A small binder faces a mixed chemical problem on this flagellar and swarming motility protein: the site combines a strand edge that offers backbone hydrogen bonds, aromatic side chains to cover, and charges of both signs.

Target sequence: MFIELTSRSNGRKIKVSKHAIGYMKDVGILEWKQEGLFKRGNWVEDKKDRFTKLNIFGQIVYVNETVEEIEKLIEGD

Starting binder, 76 residues: SLTKVRLRVELVSPAQRARLGALAERANRSGKIKAIDITAPDGSGRITYANGREQTFAASELEDILRQIERVLAAN

Predicted structure:
Amino acid sequence: MFIELTSRSNGRKIKVSKHAIGYMKDVGILEWKQEGLFKRGNWVEDKKDRFTKLNIFGQIVYVNETVEEIEKLIEGD
Amino acid sequence: SLTKVRLRVELVSPAQRARLGALAERANRSGKIKAIDITAPDGSGRITYANGREQTFAASELEDILRQIERVLAAN
């Protein structure tokens, strides 16, 4: 019934009932990539620093786990 | 060293992203700004200037901060 997640804001573990999750959404981080001081740059997705926005009974919580990781925890319960 | 800019997509509109990109290129040429980070969970941001000064701002202040950065970069 409960899964253990890691709070993005303080790094602490939290236990969340899988039935309390209203929705979850992947949060995208973009990093500016530029090859030199006088070059053009572009936005690149930072795939290593992704996290998840959860709605838990109407309260928004951010966790370090990805949506895929949370889905696996829910399924492997 | 290159100016580092990181942002959460949900906090910054496409127009604001384009504006920040142009500012990042100008900042790299001028060397005045070391980093801009808009990734905090509470929506706040942080600017680190080349002289080591740091400035924090709330998510609601983003437009004002963009104008401030433009002024800093225009001052030569």

All complexes described here are computer models, so every binding outcome is a prediction, not a measurement. Each candidate makes substitutions in the template, the best binder so far. Residues belong to the binder unless marked as the target's.

## Candidate 1

What does L2A+E10I+R29K+P41R do? L2 rests on target G36 and L37, E10 hydrogen-bonds to target Y62, R29 meets target F38, and P41 only grazes the surface.

Predicted affinity holds about level, and the template stays. The binder shifts: I10 reaches target I29 and F51, R41 meets target S9, and L7 replaces V5 as backbone partner of target W32. Gains and losses may cancel.

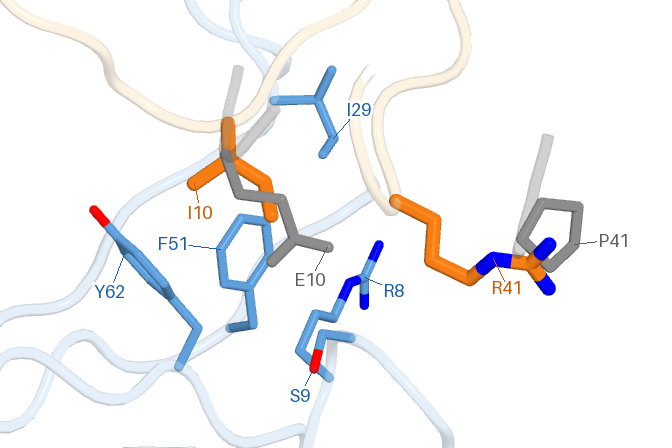
E10I and P41R near target S9, I29 and F51, with the old binder overlaid on the new pose, old side chains gray, new ones orange and target residues blue. Each close-up shows one of several predicted models, with close polar atoms joined by dashes; a bond that most other predictions lack is treated as absent in the text.

## Candidate 2

How does L2R+V5A+L20H+E25A fare? L2 touches target G36 and L37, V5 and L20 share target W43, and E25 forms a salt bridge with target R40.

It underperforms badly in silico. No reliable pose emerges, plausibly because hydrophobic packing and a charge pair are disrupted together.

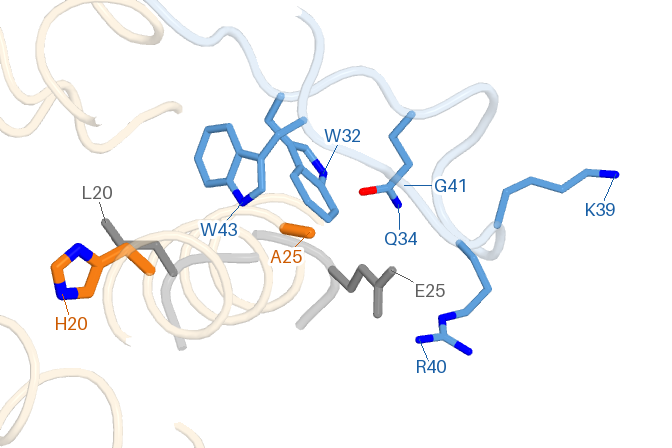
E25A and L20H, overlaid on the earlier pose, near target W32, R40 and W43.

## Candidate 3

What follows from L7Y+P41L? L7 pairs backbones with target L30 and contacts target W43, while P41 skims target R8, S9 and Y62.

Predicted affinity rises, making this the template. Y7 keeps leucine's contacts, whereas L41 settles against target R8, S9, F51 and Y62. Better coverage of that aromatic patch is the likelier cause, though neither substitution is tested alone.

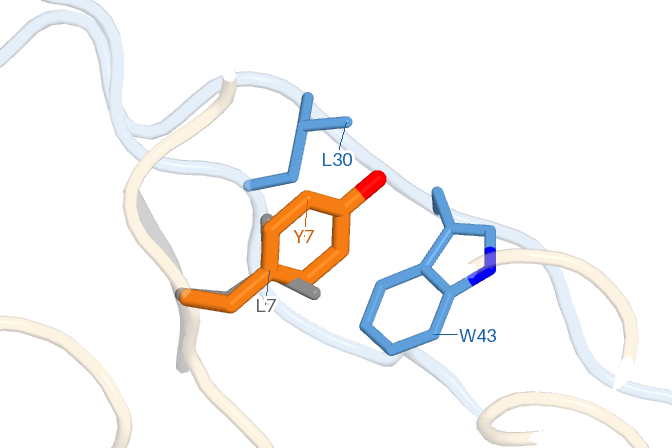
L7Y beside target L30 and W43.

## Candidate 4

What about E25Q+L41F? E25 pairs with target R40, and L41 covers the patch around target F51 and Y62.

The candidate is inferior by the score. Neutral Q25 hydrogen-bonds to the target backbone but forms no salt bridge. F41 misses target S9, and binder R8 loses its hydrogen bond to target Y62. Either substitution could be responsible.

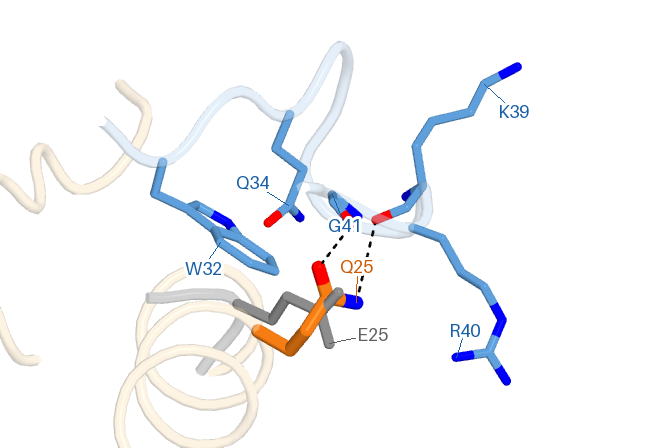
E25Q near target K39, R40 and G41.

## Candidate 5

Does T3I+V9A+E61Q matter? T3 brushes target W32, V9 bonds to the backbone of target G28 and touches target L30, and E61 has no lasting contact.

Predicted affinity increases, and all three carry forward. A9 keeps the backbone bond with less packing, and the other two add no contacts, so the interface leaves the gain unexplained.

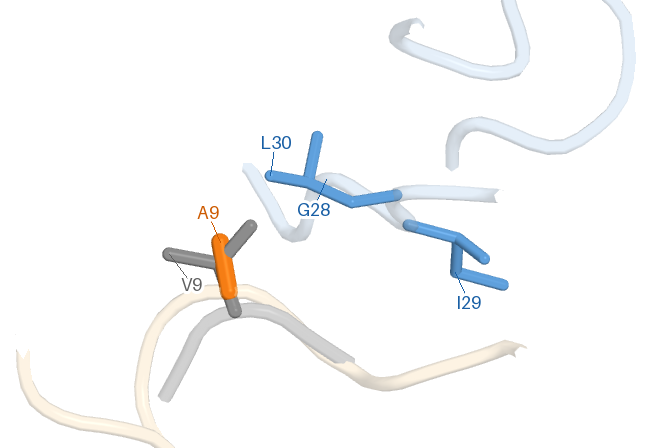
V9A beside target G28, I29 and L30.

## Candidate 6

Where does R6S+E25D+T39I lead? R6 forms salt bridges with target E31, D46 and D49, E25 with target R40, and T39 leans on target I29.

Predicted affinity falls sharply, with no dependable pose. Serine cannot pair charges and aspartate is shorter than glutamate, so two electrostatic anchors may fail at once.

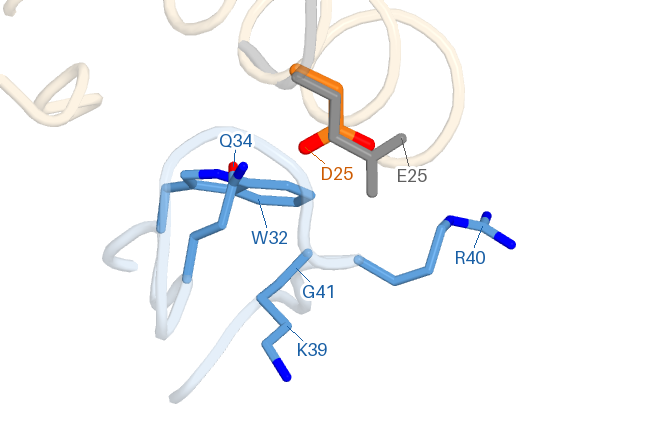
E25D, overlaid on the earlier pose, near target Q34 and R40.

## Candidate 7

How does Y7L+A9P+I65M compare? Y7 lies against target L30 and W43, A9 bonds to target G28, and I65 makes no stable contact.

The score hardly separates it from the template, which stays. L7 keeps the same partners. Proline has no amide hydrogen, and P9 loses the backbone bond, but new packing on target L30, F51 and Y62 may compensate.

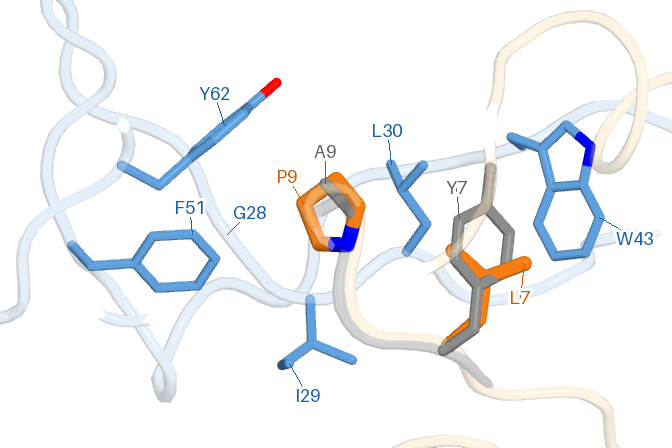
Y7L and A9P near target G28, L30 and W43, with the old binder overlaid on the new pose.

## Candidate 8

What comes of R17E+E25D? R17 contacts target W43, while E25 lies on target W32 and pairs with target R40.

The pair is predicted to impair binding. E17 retains its contacts despite the reversed charge. D25 abandons both partners and hydrogen-bonds to target Q34, suggesting that a negative charge here also needs sufficient reach.

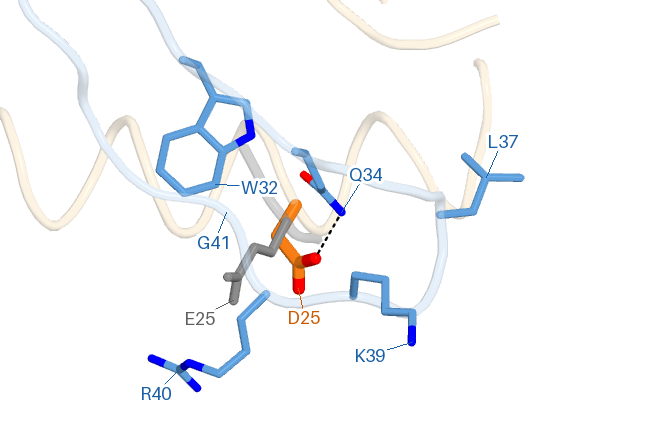
E25D among target W32, Q34 and R40.

## Candidate 9

What is the effect of K4T+Y7L+G45S+I65M? Of the old residues, only Y7 consistently touches the target, at its L30 and W43.

This candidate outperforms the template in silico and replaces it. L7 keeps those contacts, R8 gains target I29, and A9 gains target L30. Candidate 7 shares Y7L+I65M, so the difference may lie in K4T, G45S or keeping A9. The strand positions 4 and 45 might act through the binder's own fold.

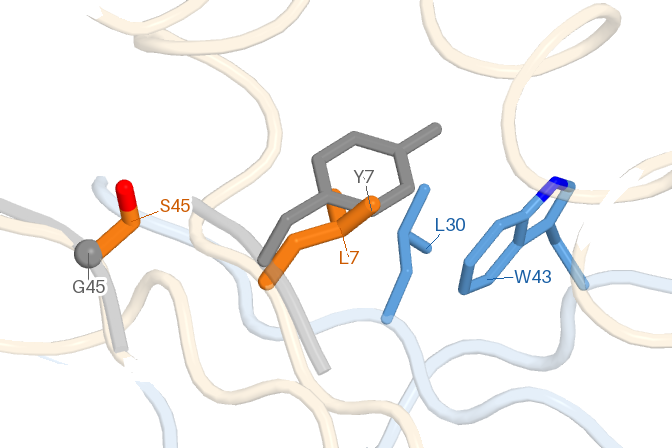
Y7L and G45S, shown with target L30 and W43.

## Candidate 10

And I3R+R8M+R29Q? I3 grazes target W32, R8 spans target V27, I29 and Y62, hydrogen-bonding to the last, and R29 touches target F38.

Predicted affinity decreases. M8 preserves hydrophobic packing but loses the hydrogen bond, while Q29 keeps target F38. L2 and N28 also lose contacts with the target loop around Q34 to L37, so the cost may be spread out.

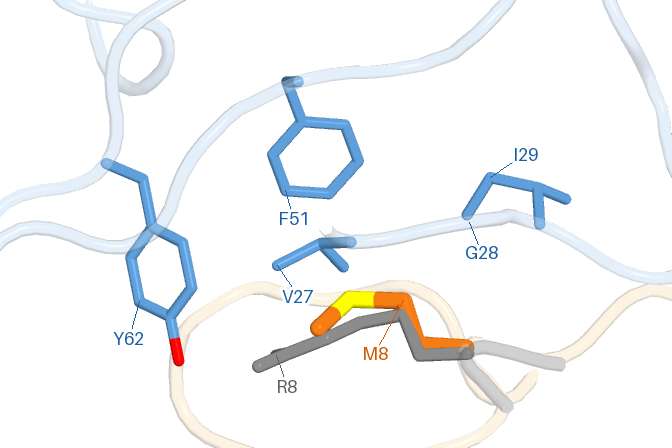
R8M near target V27, I29, F51 and Y62.

## Candidate 11

What happens with L7F+E10H+L20G? L7 pairs with target L30, E10 touches target V27, and L20 covers target W43.

By the score, it is far inferior. The binder slides, with F7 taking over V5's backbone bond to target W32 and H10 meeting target F51. G20 scarcely reaches target W43. Candidate 1 tolerates a similar slide, so lost packing or glycine's weakening of the helix may matter more.

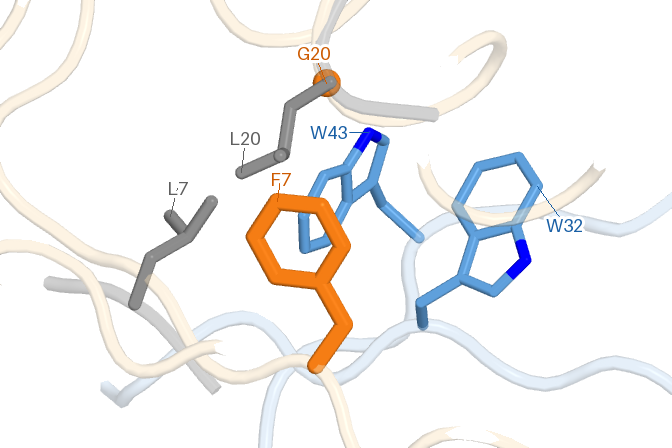
L7F and L20G near target W32 and W43, with the old binder overlaid on the new pose.

## Candidate 12

How is L7W+R8K+E10F+L41Y received? L7 contacts target L30 and W43, E10 meets target V27, and both R8 and L41 touch target Y62.

Predicted affinity falls steeply. W7 stops packing against target L30, and K8 retains only target I29. F10 occupies target F51 and Y62, while Y41 hydrogen-bonds to target R8 and D49. The added rings may crowd one another out of a good fit.

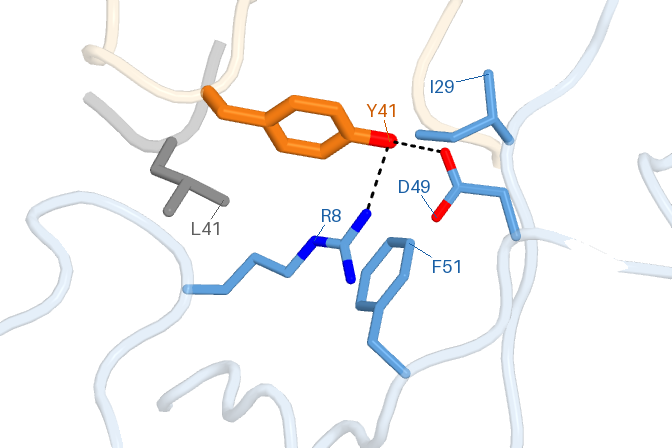
L41Y near target R8, I29 and D49, with the old binder overlaid on the new pose.

## Candidate 13

What does S1Q+E25N+L41P+S45G bring? S1 and S45 have no persistent contacts, E25 pairs with target R40, and L41 covers target R8, S9, F51 and Y62.

It is predicted to impair binding severely. N25 manages only a hydrogen bond to the backbone of target K39, and P41 holds only target Y62. Losing both the salt bridge and leucine's coverage probably contributes.

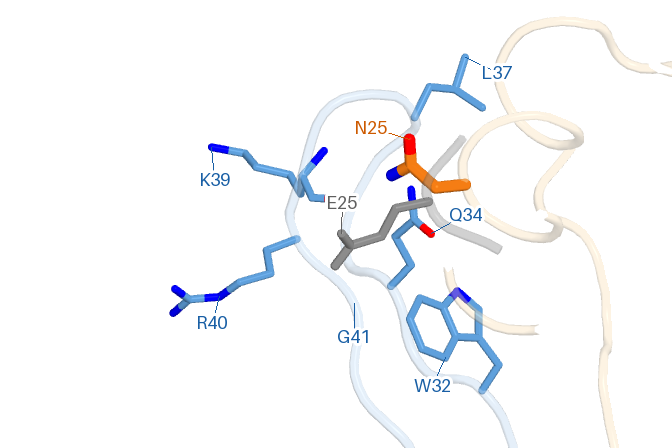
E25N near target W32, K39 and R40.

## Candidate 14

What changes with I3H+R6K? I3 skims target W32, and R6 bridges target E31, D46 and D49.

The candidate underperforms in silico. K6 keeps a salt bridge only to target D46, perhaps because lysine's compact amine serves a spread of acids less well than arginine's broad guanidinium. H3 may contribute too, since its neighbor L2 leaves target G36 and L37.

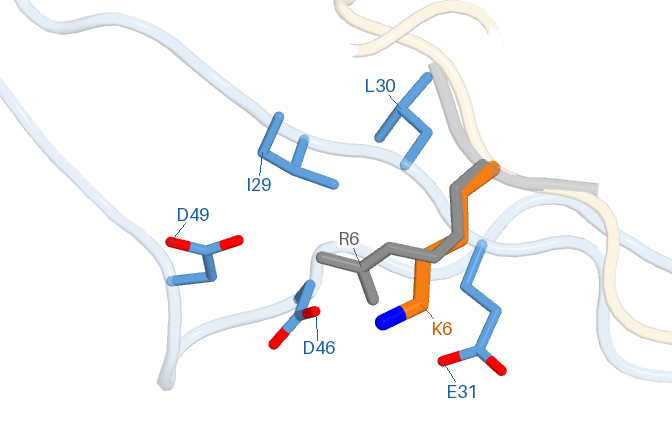
R6K facing target E31, D46 and D49.

## Candidate 15

Does A22V+R46K+N51S+L66I make a difference? None of the old residues regularly touches the target.

Predicted affinity is essentially unchanged, and the template stays. The replacements also remain off the interface, consistent with tolerance for mild changes there.

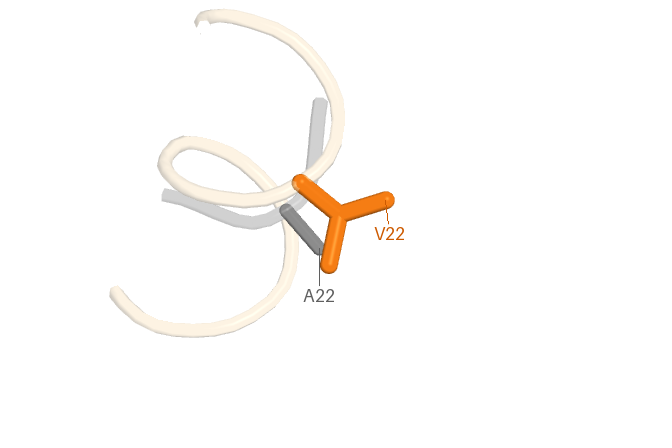
A22V, with no target residue close enough to draw.

## Candidate 16

What results from L2I+V5Y+A9F+R17Q? L2 rests on target G36 and L37, V5 and A9 bond to the backbone at target W32 and G28, and R17 contacts target L30 and W43.

Predicted affinity decreases greatly. Y5 and F9 both lose their backbone bonds, I2 slips from its partners, and Y5 and Q17 no longer pack against target W43. Bulky rings at these positions probably obstruct strand pairing.

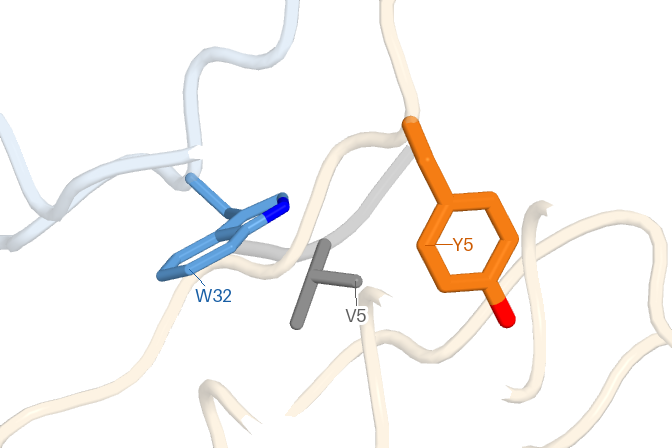
V5Y beside target W32, with the old binder overlaid on the new pose.

## What the target wants

Candidate 9 is the best overall. It carries T3I+K4T+V9A+P41L+G45S+E61Q+I65M and is far superior to the start by the score, with a confidently modeled interface.

Its sequence: SLITVRLRAELVSPAQRARLGALAERANRSGKIKAIDITALDGSSRITYANGREQTFAASQLEDMLRQIERVLAAN

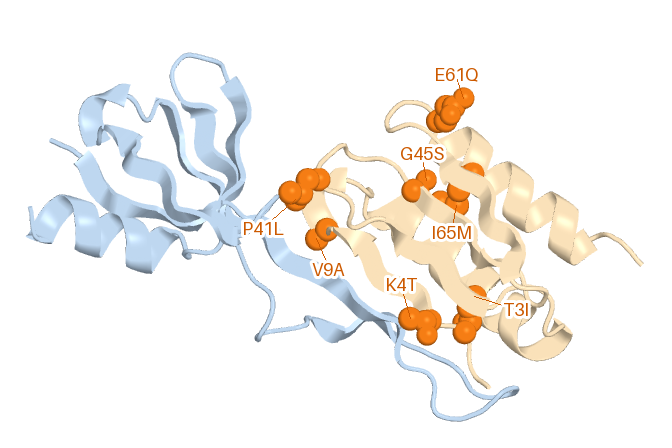
The final complex, with the target pale blue, the binder pale orange and side chains that differ from the start as orange spheres.

The predictions favor a binder strand paired with target W32, L30 and G28 through V5, position 7 and A9. Compact side chains suit 5 and 9, and leucine or tyrosine suits 7. Leucine is also favored at 20 over target W43, at 41 over target F51 and Y62, and at 2 against target L37.

Among charged residues, they favor arginine at 6 for target E31, D46 and D49, arginine at 8 for target Y62, and glutamate at 25 for target R40. Every candidate replacing one of these is predicted to bind less well, though always alongside other substitutions.

The models argue against shortening or neutralizing those side chains, uncovering target W43, or crowding positions 5, 9 and 41 with aromatic rings.